Designing a minibinder against a bacterial DAC domain-containing protein

The target is a bacterial DAC domain-containing protein, possibly a single domain of it: MHTPQAFSALQLLRQVAPRLANDFAGLGIIFYDSLTALPHLPLEVGGDERFELPVTGFEAICEVIVCTARLSSQWHDGFHFIHADSASLTHLCQFIAPPLPDLPATPARASGARHMTALLASRVAGVAAIGLLTHEREVSVYEGGLCTVRGIL

Its site combines hydrophobic surface, including L41, F95, L100 and M116, with charged residues such as E44, D77 and R109.

The starting binder has 68 residues: MSKLDEALERYQELHNDPKSTNEQLLAAFYLVVGAKSYEDGEPFDAPQGFKINGKRYDTEEAEEFLKN

Computed backbone of the complex, before any changes:
Amino acid sequence: MHTPQAFSALQLLRQVAPRLANDFAGLGIIFYDSLTALPHLPLEVGGDERFELPVTGFEAICEVIVCTARLSSQWHDGFHFIHADSASLTHLCQFIAPPLPDLPATPARASGARHMTALLASRVAGVAAIGLLTHEREVSVYEGGLCTVRGIL
Amino acid sequence: MSKLDEALERYQELHNDPKSTNEQLLAAFYLVVGAKSYEDGEPFDAPQGFKINGKRYDTEEAEEFLKN
Repeated sequence: MHTPQAFSALQLLRQVAPRLANDFAGLGIIFYDSLTALPHLPLEVGGDERFELPVTGFEAICEVIVCTARLSSQWHDGFHFIHADSASLTHLCQFIAPPLPDLPATPARASGARHMTALLASRVAGVAAIGLLTHEREVSVYEGGLCTVRGIL
Repeated sequence: MSKLDEALERYQELHNDPKSTNEQLLAAFYLVVGAKSYEDGEPFDAPQGFKINGKRYDTEEAEEFLKN
């Protein structure tokens, strides 16, 4: 599943990581072409924080992601959504329900819940890539049910 | 059978049922995440839960929702 993207998940996470607070809990980003196959629903993050969406462009998106991470307690299973073709951040802090594979082998169970969720969701039609950044600055990127990038930022 | 196995089995059944709503799938996967977090020794404490049509659900309410 390949979709042209103005920037990659790794590029985005590299840019935002040094700008996150030390008590940062985690960050998940989904690059998508279509959300029709991915059930999703906004998590309630509390407060009266509001962002005008969509936000278009690499730096503007980075600024919003940094702001959300600074302003709210992070729930580790939430994901921000970026529409790949328009380079637009369209959703914040979404809970998702990815389908399970038809075959019962689930290596995703060996990982934590966020990594499991990202691996499963990366197989969904219309999902181009999923990037995760942990409190320990570990980055991972998932595409087509595979972890394609892993490192420390 | 572990709690995570039970949650995954229920989630798979709902996913395979063409009558399932997105709300049912989201509630069932919330319980998968909760069971997974518990198995990993990471308390799943979604402090606000999640909302379906303006109604908040925690683990207990998600279970009750799926019974209907």

All structures and binding effects here are computed, not measured. Each variant is compared with its parent, the best design so far, and replacements carry forward only where stated.

1. How does D5N/F50S affect affinity? Prediction: No discernible effect. Binder N5 trades a salt bridge with target R109 for a hydrogen bond, so it still engages the arginine. Binder F50 only grazes target L41 and L43, perhaps leaving serine little to lose.

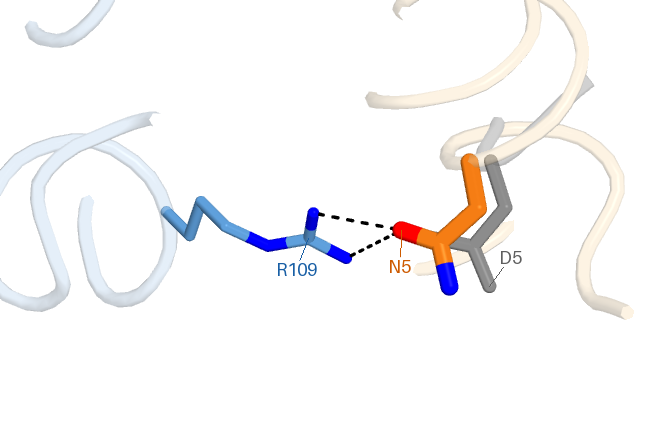
D5N beside target R109, with the old side chain gray, the new one orange and the target blue. In every panel, a dashed line is a polar contact in that particular model; the text follows the consensus of the predictions, so the two can differ.

2. Does A46L/F50L improve binding? Prediction: Yes, and this becomes the parent. In a binder loop, L46 reaches target L43 and F95, where alanine makes no lasting contact. Binder L50 also settles against target F95. Covering this hydrophobic patch plausibly helps, though neither replacement is tested alone.

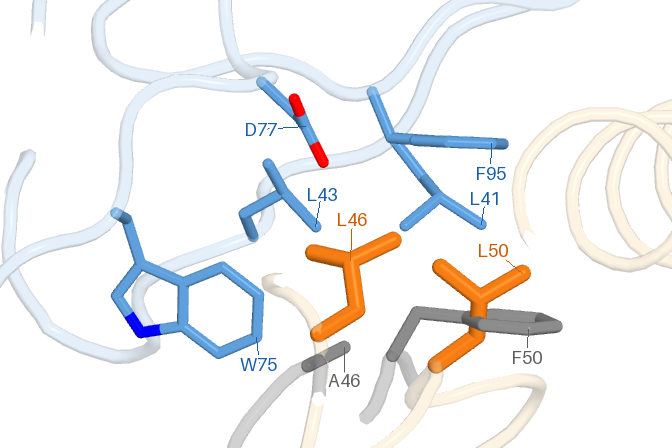
A46L/F50L with target L41, L43 and F95.

3. Does L26V/K36Y help, hurt or leave binding unchanged? Prediction: It hurts. In the binder's second helix, the shorter V26 no longer reaches target F95 and I96. Binder Y36 exchanges lysine's hydrogen bonds to the target backbone at R109 and S111 for one at A108. Either change could be responsible.

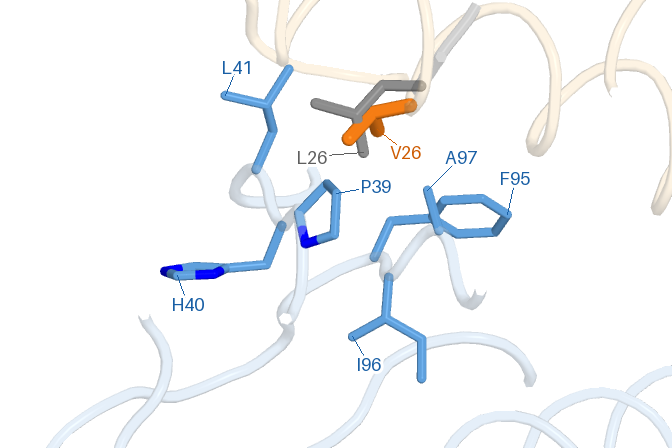
L26V with target L41, F95 and I96.

4. Does D5N/Y30H help or harm binding? Prediction: It harms. Binder N5 loses target R109 altogether, unlike in variant 1. Binder H30 still meets target F95, but its smaller, more polar ring may suit that surface less than tyrosine does.

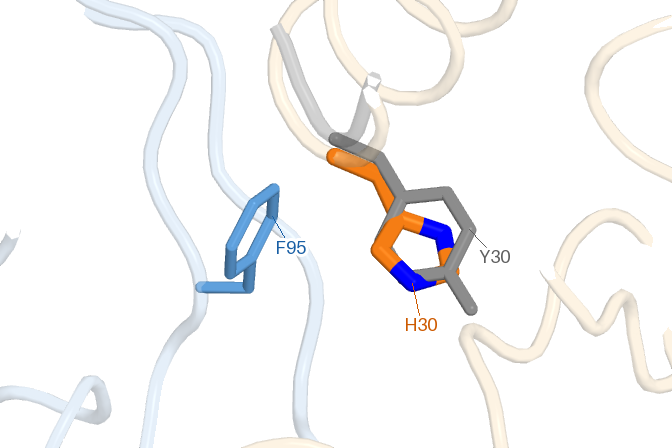
Y30H beside target F95.

5. What does D40L/L46M do to affinity? Prediction: Affinity decreases. Binder position 40 only skims the target either way, while M46 keeps leucine's partners, target L43 and F95, and adds D77. A hydrogen bond from binder S2 to target R109 disappears, but the contacts offer no clear explanation.

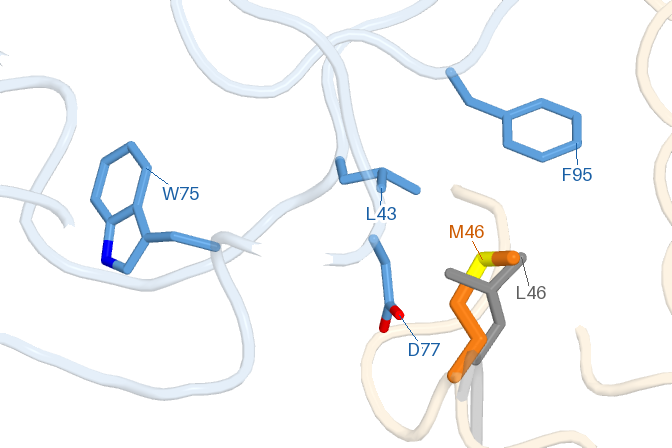
L46M with target L43, D77 and F95.

6. Does L26R/V32I improve binding? Prediction: No, it makes binding far worse. No reliable bound structure emerges. In the parent, binder L26 nestles among target P39, L41, F95 and I96, whereas V32 only brushes target M116. Placing arginine's charge in that hydrophobic patch is the likelier cause, though unproven.

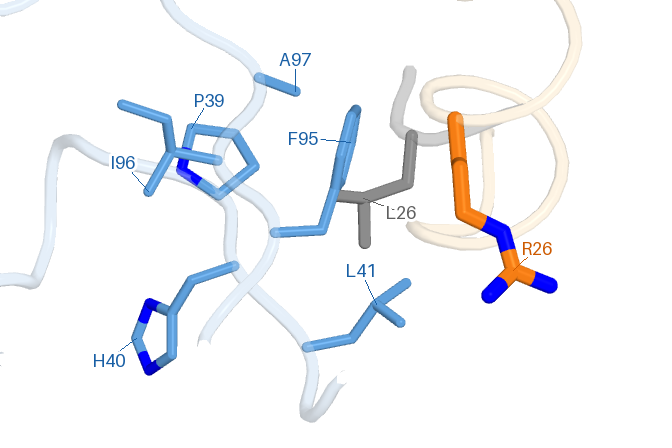
L26R with target P39, L41, F95 and I96.

7. Is K36L/D45Q helpful, hurtful or neutral? Prediction: It hurts greatly. Binder L36 still rests on target R109, A113 and M116, but lacks the amino group that bonds to the target backbone. Binder Q45 loses aspartate's hydrogen bond to target H76. Packing alone apparently cannot replace these polar contacts.

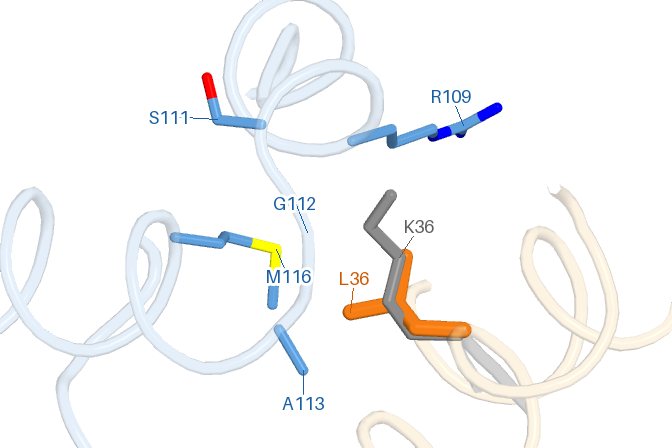
K36L with target R109, S111, A113 and M116.

8. Does E13K/H15Q/A27L/N68Q help or harm binding? Prediction: It helps greatly, and all four replacements enter the parent. In the binder's first helix, Q15 keeps histidine's contact with target P99 and adds both packing on target L100 and a hydrogen bond to its backbone. Binder K51 also gains a salt bridge to target E44. The other three replacements make no steady target contact, so Q15 is the most direct explanation, but it is not isolated.

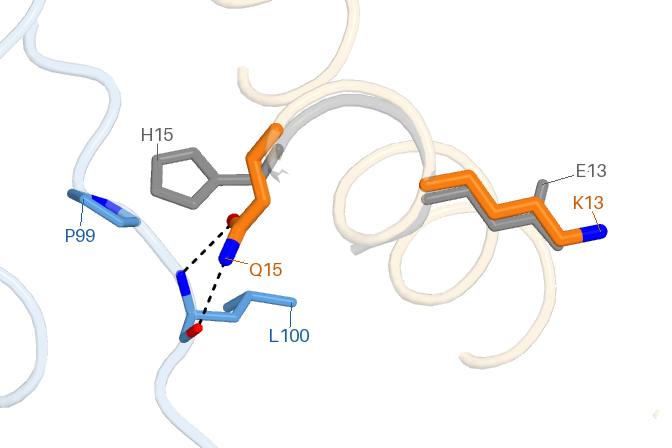
H15Q and E13K, with target P99 and L100.

9. How does S37P/D40E affect affinity? Prediction: Affinity decreases. Both binder positions lose their faint contacts around target A113, and binder L4 and K36 let go of target R109. Proline lacks a backbone NH and may distort the second helix right beside K36.

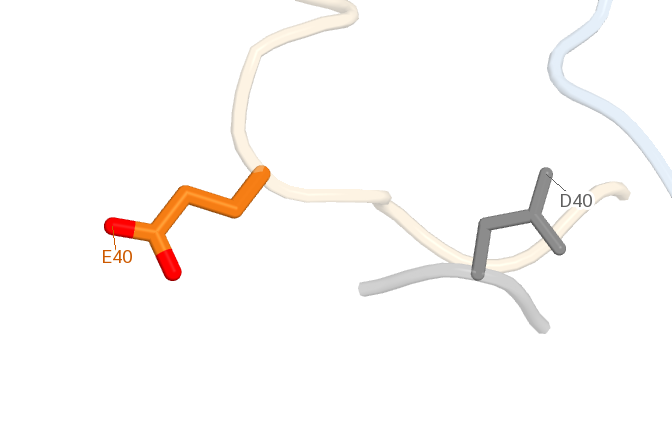
D40E, with the old binder laid onto the new pose and no target residue near enough to draw.

10. Does L8I/Y30F/V32L/L46K improve binding? Prediction: No, it is roughly neutral. Binder I8 and F30 preserve contacts with target L100 and F95, respectively, suggesting that tyrosine's hydroxyl is dispensable. Binder K46 leaves target L43 and F95, but neighboring P47 takes them up, and binder L32 now presses on target M116. Gains may offset losses.

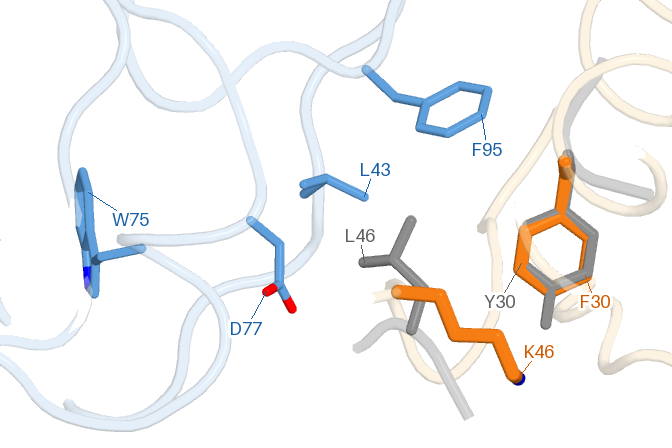
L46K and Y30F, with target L43, D77 and F95.

11. Does Q15V/L26Q help, hurt or leave binding unchanged? Prediction: It hurts. Binder V15 retains target P99 but loses the packing and hydrogen bond at L100. Binder Q26 brings a polar amide to a largely nonpolar patch and loses target P39 and H40. Both replacements plausibly contribute.

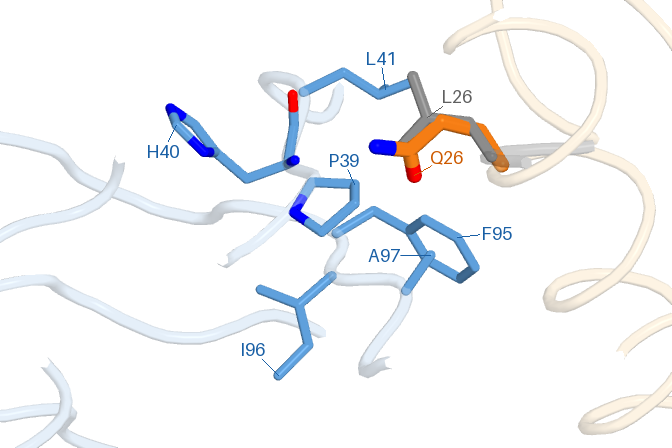
L26Q with target P39, H40, L41 and F95.

12. Does D5S/K36R/D45Q/K51R help or harm binding? Prediction: It harms severely. The binder shifts, and S5 and Q45 lose the aspartates' salt bridges to target R109 and R114, respectively. Binder R36 loses lysine's hydrogen bonds to the target backbone, and R51 touches target E44 without a salt bridge. In this combination, keeping a positive charge does not preserve either lysine's role.

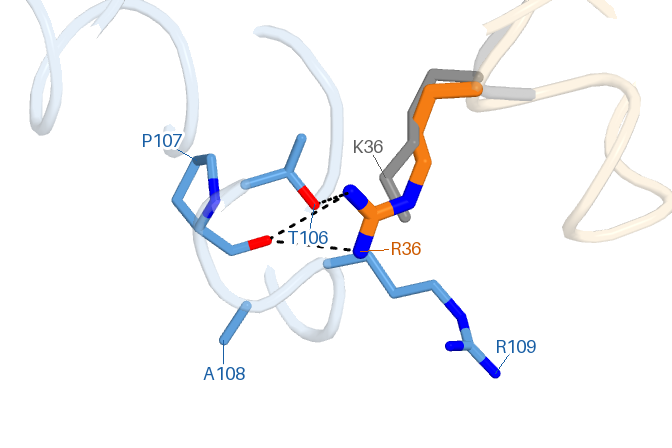
K36R near target T106, P107 and R109, with the old binder laid onto the new pose.

13. What does Q12L/Q48E do to affinity? Prediction: Nothing discernible. Binder position 12 lies against target L100 as either glutamine or leucine, and loop position 48 has no steady partner in either form. The unchanged contacts fit the result.

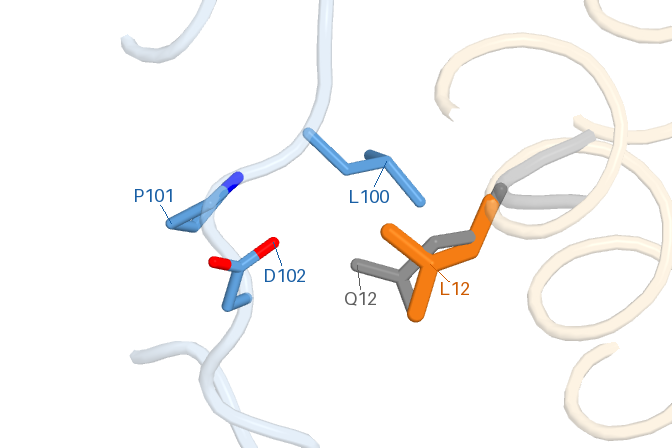
Q12L with target L100, P101 and D102.

14. Does Q15L/Y30V/L46M/K51I improve binding? Prediction: No, it makes binding worse. Binder L15 and I51 keep their packing but forfeit, respectively, the hydrogen bond to target L100 and the salt bridge to target E44. Binder R56 loses its bridge to E44 too. Binder V30 stays on target F95, while M46 moves from target L43, D77 and F95 to W75. The lost polar bonds may explain part of the decline.

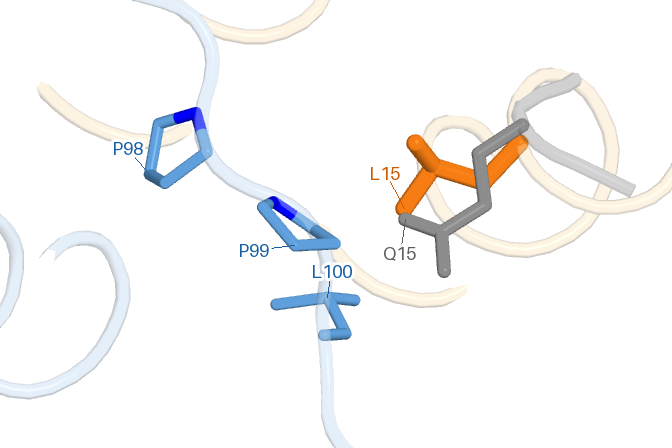
Q15L with target P98, P99 and L100.

15. Is E39K/D40P helpful, hurtful or neutral? Prediction: It hurts greatly. Reversing the charge at binder position 39 removes a salt bridge to target R109 and may repel it. Binder P40 loses only glancing contacts but could disturb the helix. Binder L4 and K36 also stop packing against R109, suggesting wider disruption.

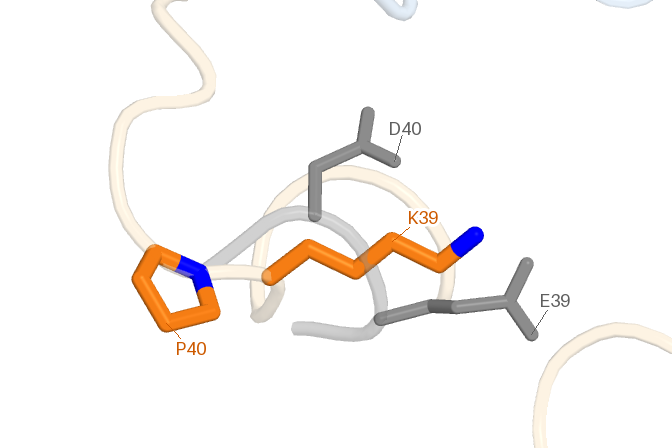
E39K/D40P, with the old binder laid onto the new pose and no target residue near enough to draw.

16. Does L4W/L46R/Q48L/L50W help or harm binding? Prediction: It harms severely. Binder R46 trades its packing, including on target L43 and F95, for a salt bridge to target D77, while position 48 remains unengaged. Binder W4 and W50 add contacts with target M116 and L43, respectively. Since variant 10 tolerates lysine at 46, charge there is an incomplete explanation, and the bulky tryptophans may fit poorly despite touching more.

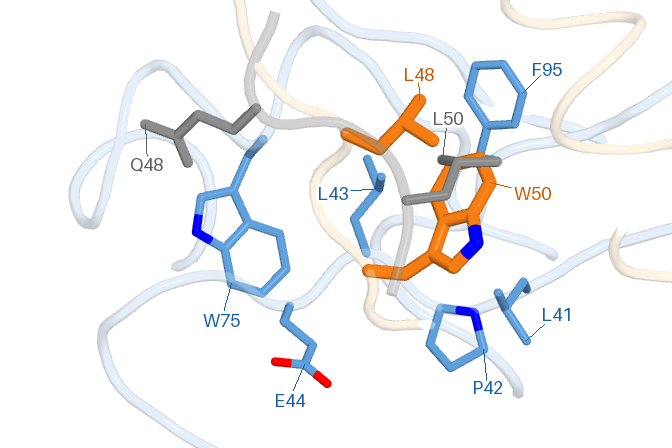
L50W and Q48L, with target L41, L43 and F95.

17. How does L4G/L8H/F29L/E39L affect affinity? Prediction: Affinity decreases sharply. The binder cannot be placed with confidence, so its new contacts are unknown. In the parent, binder L4 and E39 hold target R109, binder L8 covers target L100, and binder F29 spans target F95, A97, P98, T117 and L120. Weakening several supports together probably explains the result.

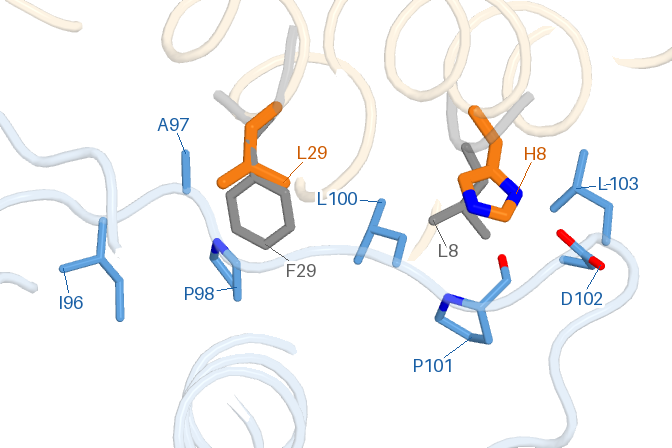
F29L and L8H, with target A97, P98 and L100.

The best design is variant 8, which carries E13K/H15Q/A27L/A46L/F50L/N68Q relative to the start. It is predicted to bind far better than the starting binder, with a confidently modelled interface.

Its sequence is: MSKLDEALERYQKLQNDPKSTNEQLLLAFYLVVGAKSYEDGEPFDLPQGLKINGKRYDTEEAEEFLKQ

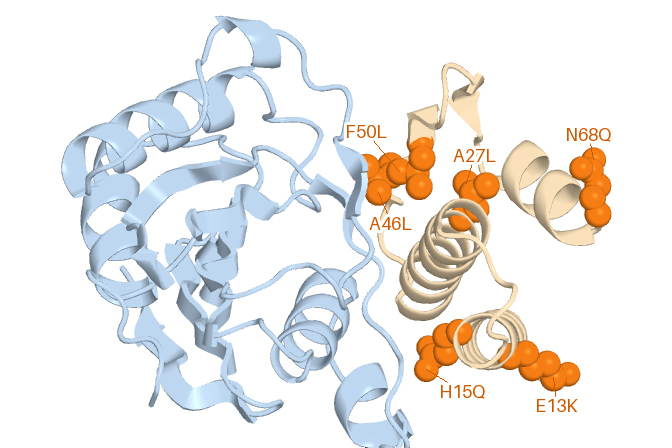
The final complex, with the target pale blue, the binder pale orange and side chains that differ from the start as orange spheres.

The predictions favor a hydrophobic center: binder L26, F29 and an aromatic residue at 30 around target F95, with leucines at 46 and 50 extending the cover over target L43 and L41. Position 46 can vary in some combinations. Binder L8 and Y11 cover target L100, and Y11 also bonds to the target backbone at A97 and P98, although it is never varied.

Around that center, they favor specific polar partners: binder Q15 for the target backbone at L100, binder K36 for the backbone at R109 and S111, acidic residues at binder 5 and 39 for target R109, binder D45 for target R114, and binder K51 and R56 for target E44. Binder positions 12 and 48 appear more permissive. Though always tested alongside other replacements, the changes they disfavor are smaller, polar or charged residues at 26, any tried substitute for K36, loss of hydrogen bonding at 15, charge reversal at 39, tryptophans at 4 and 50, and proline in the second helix.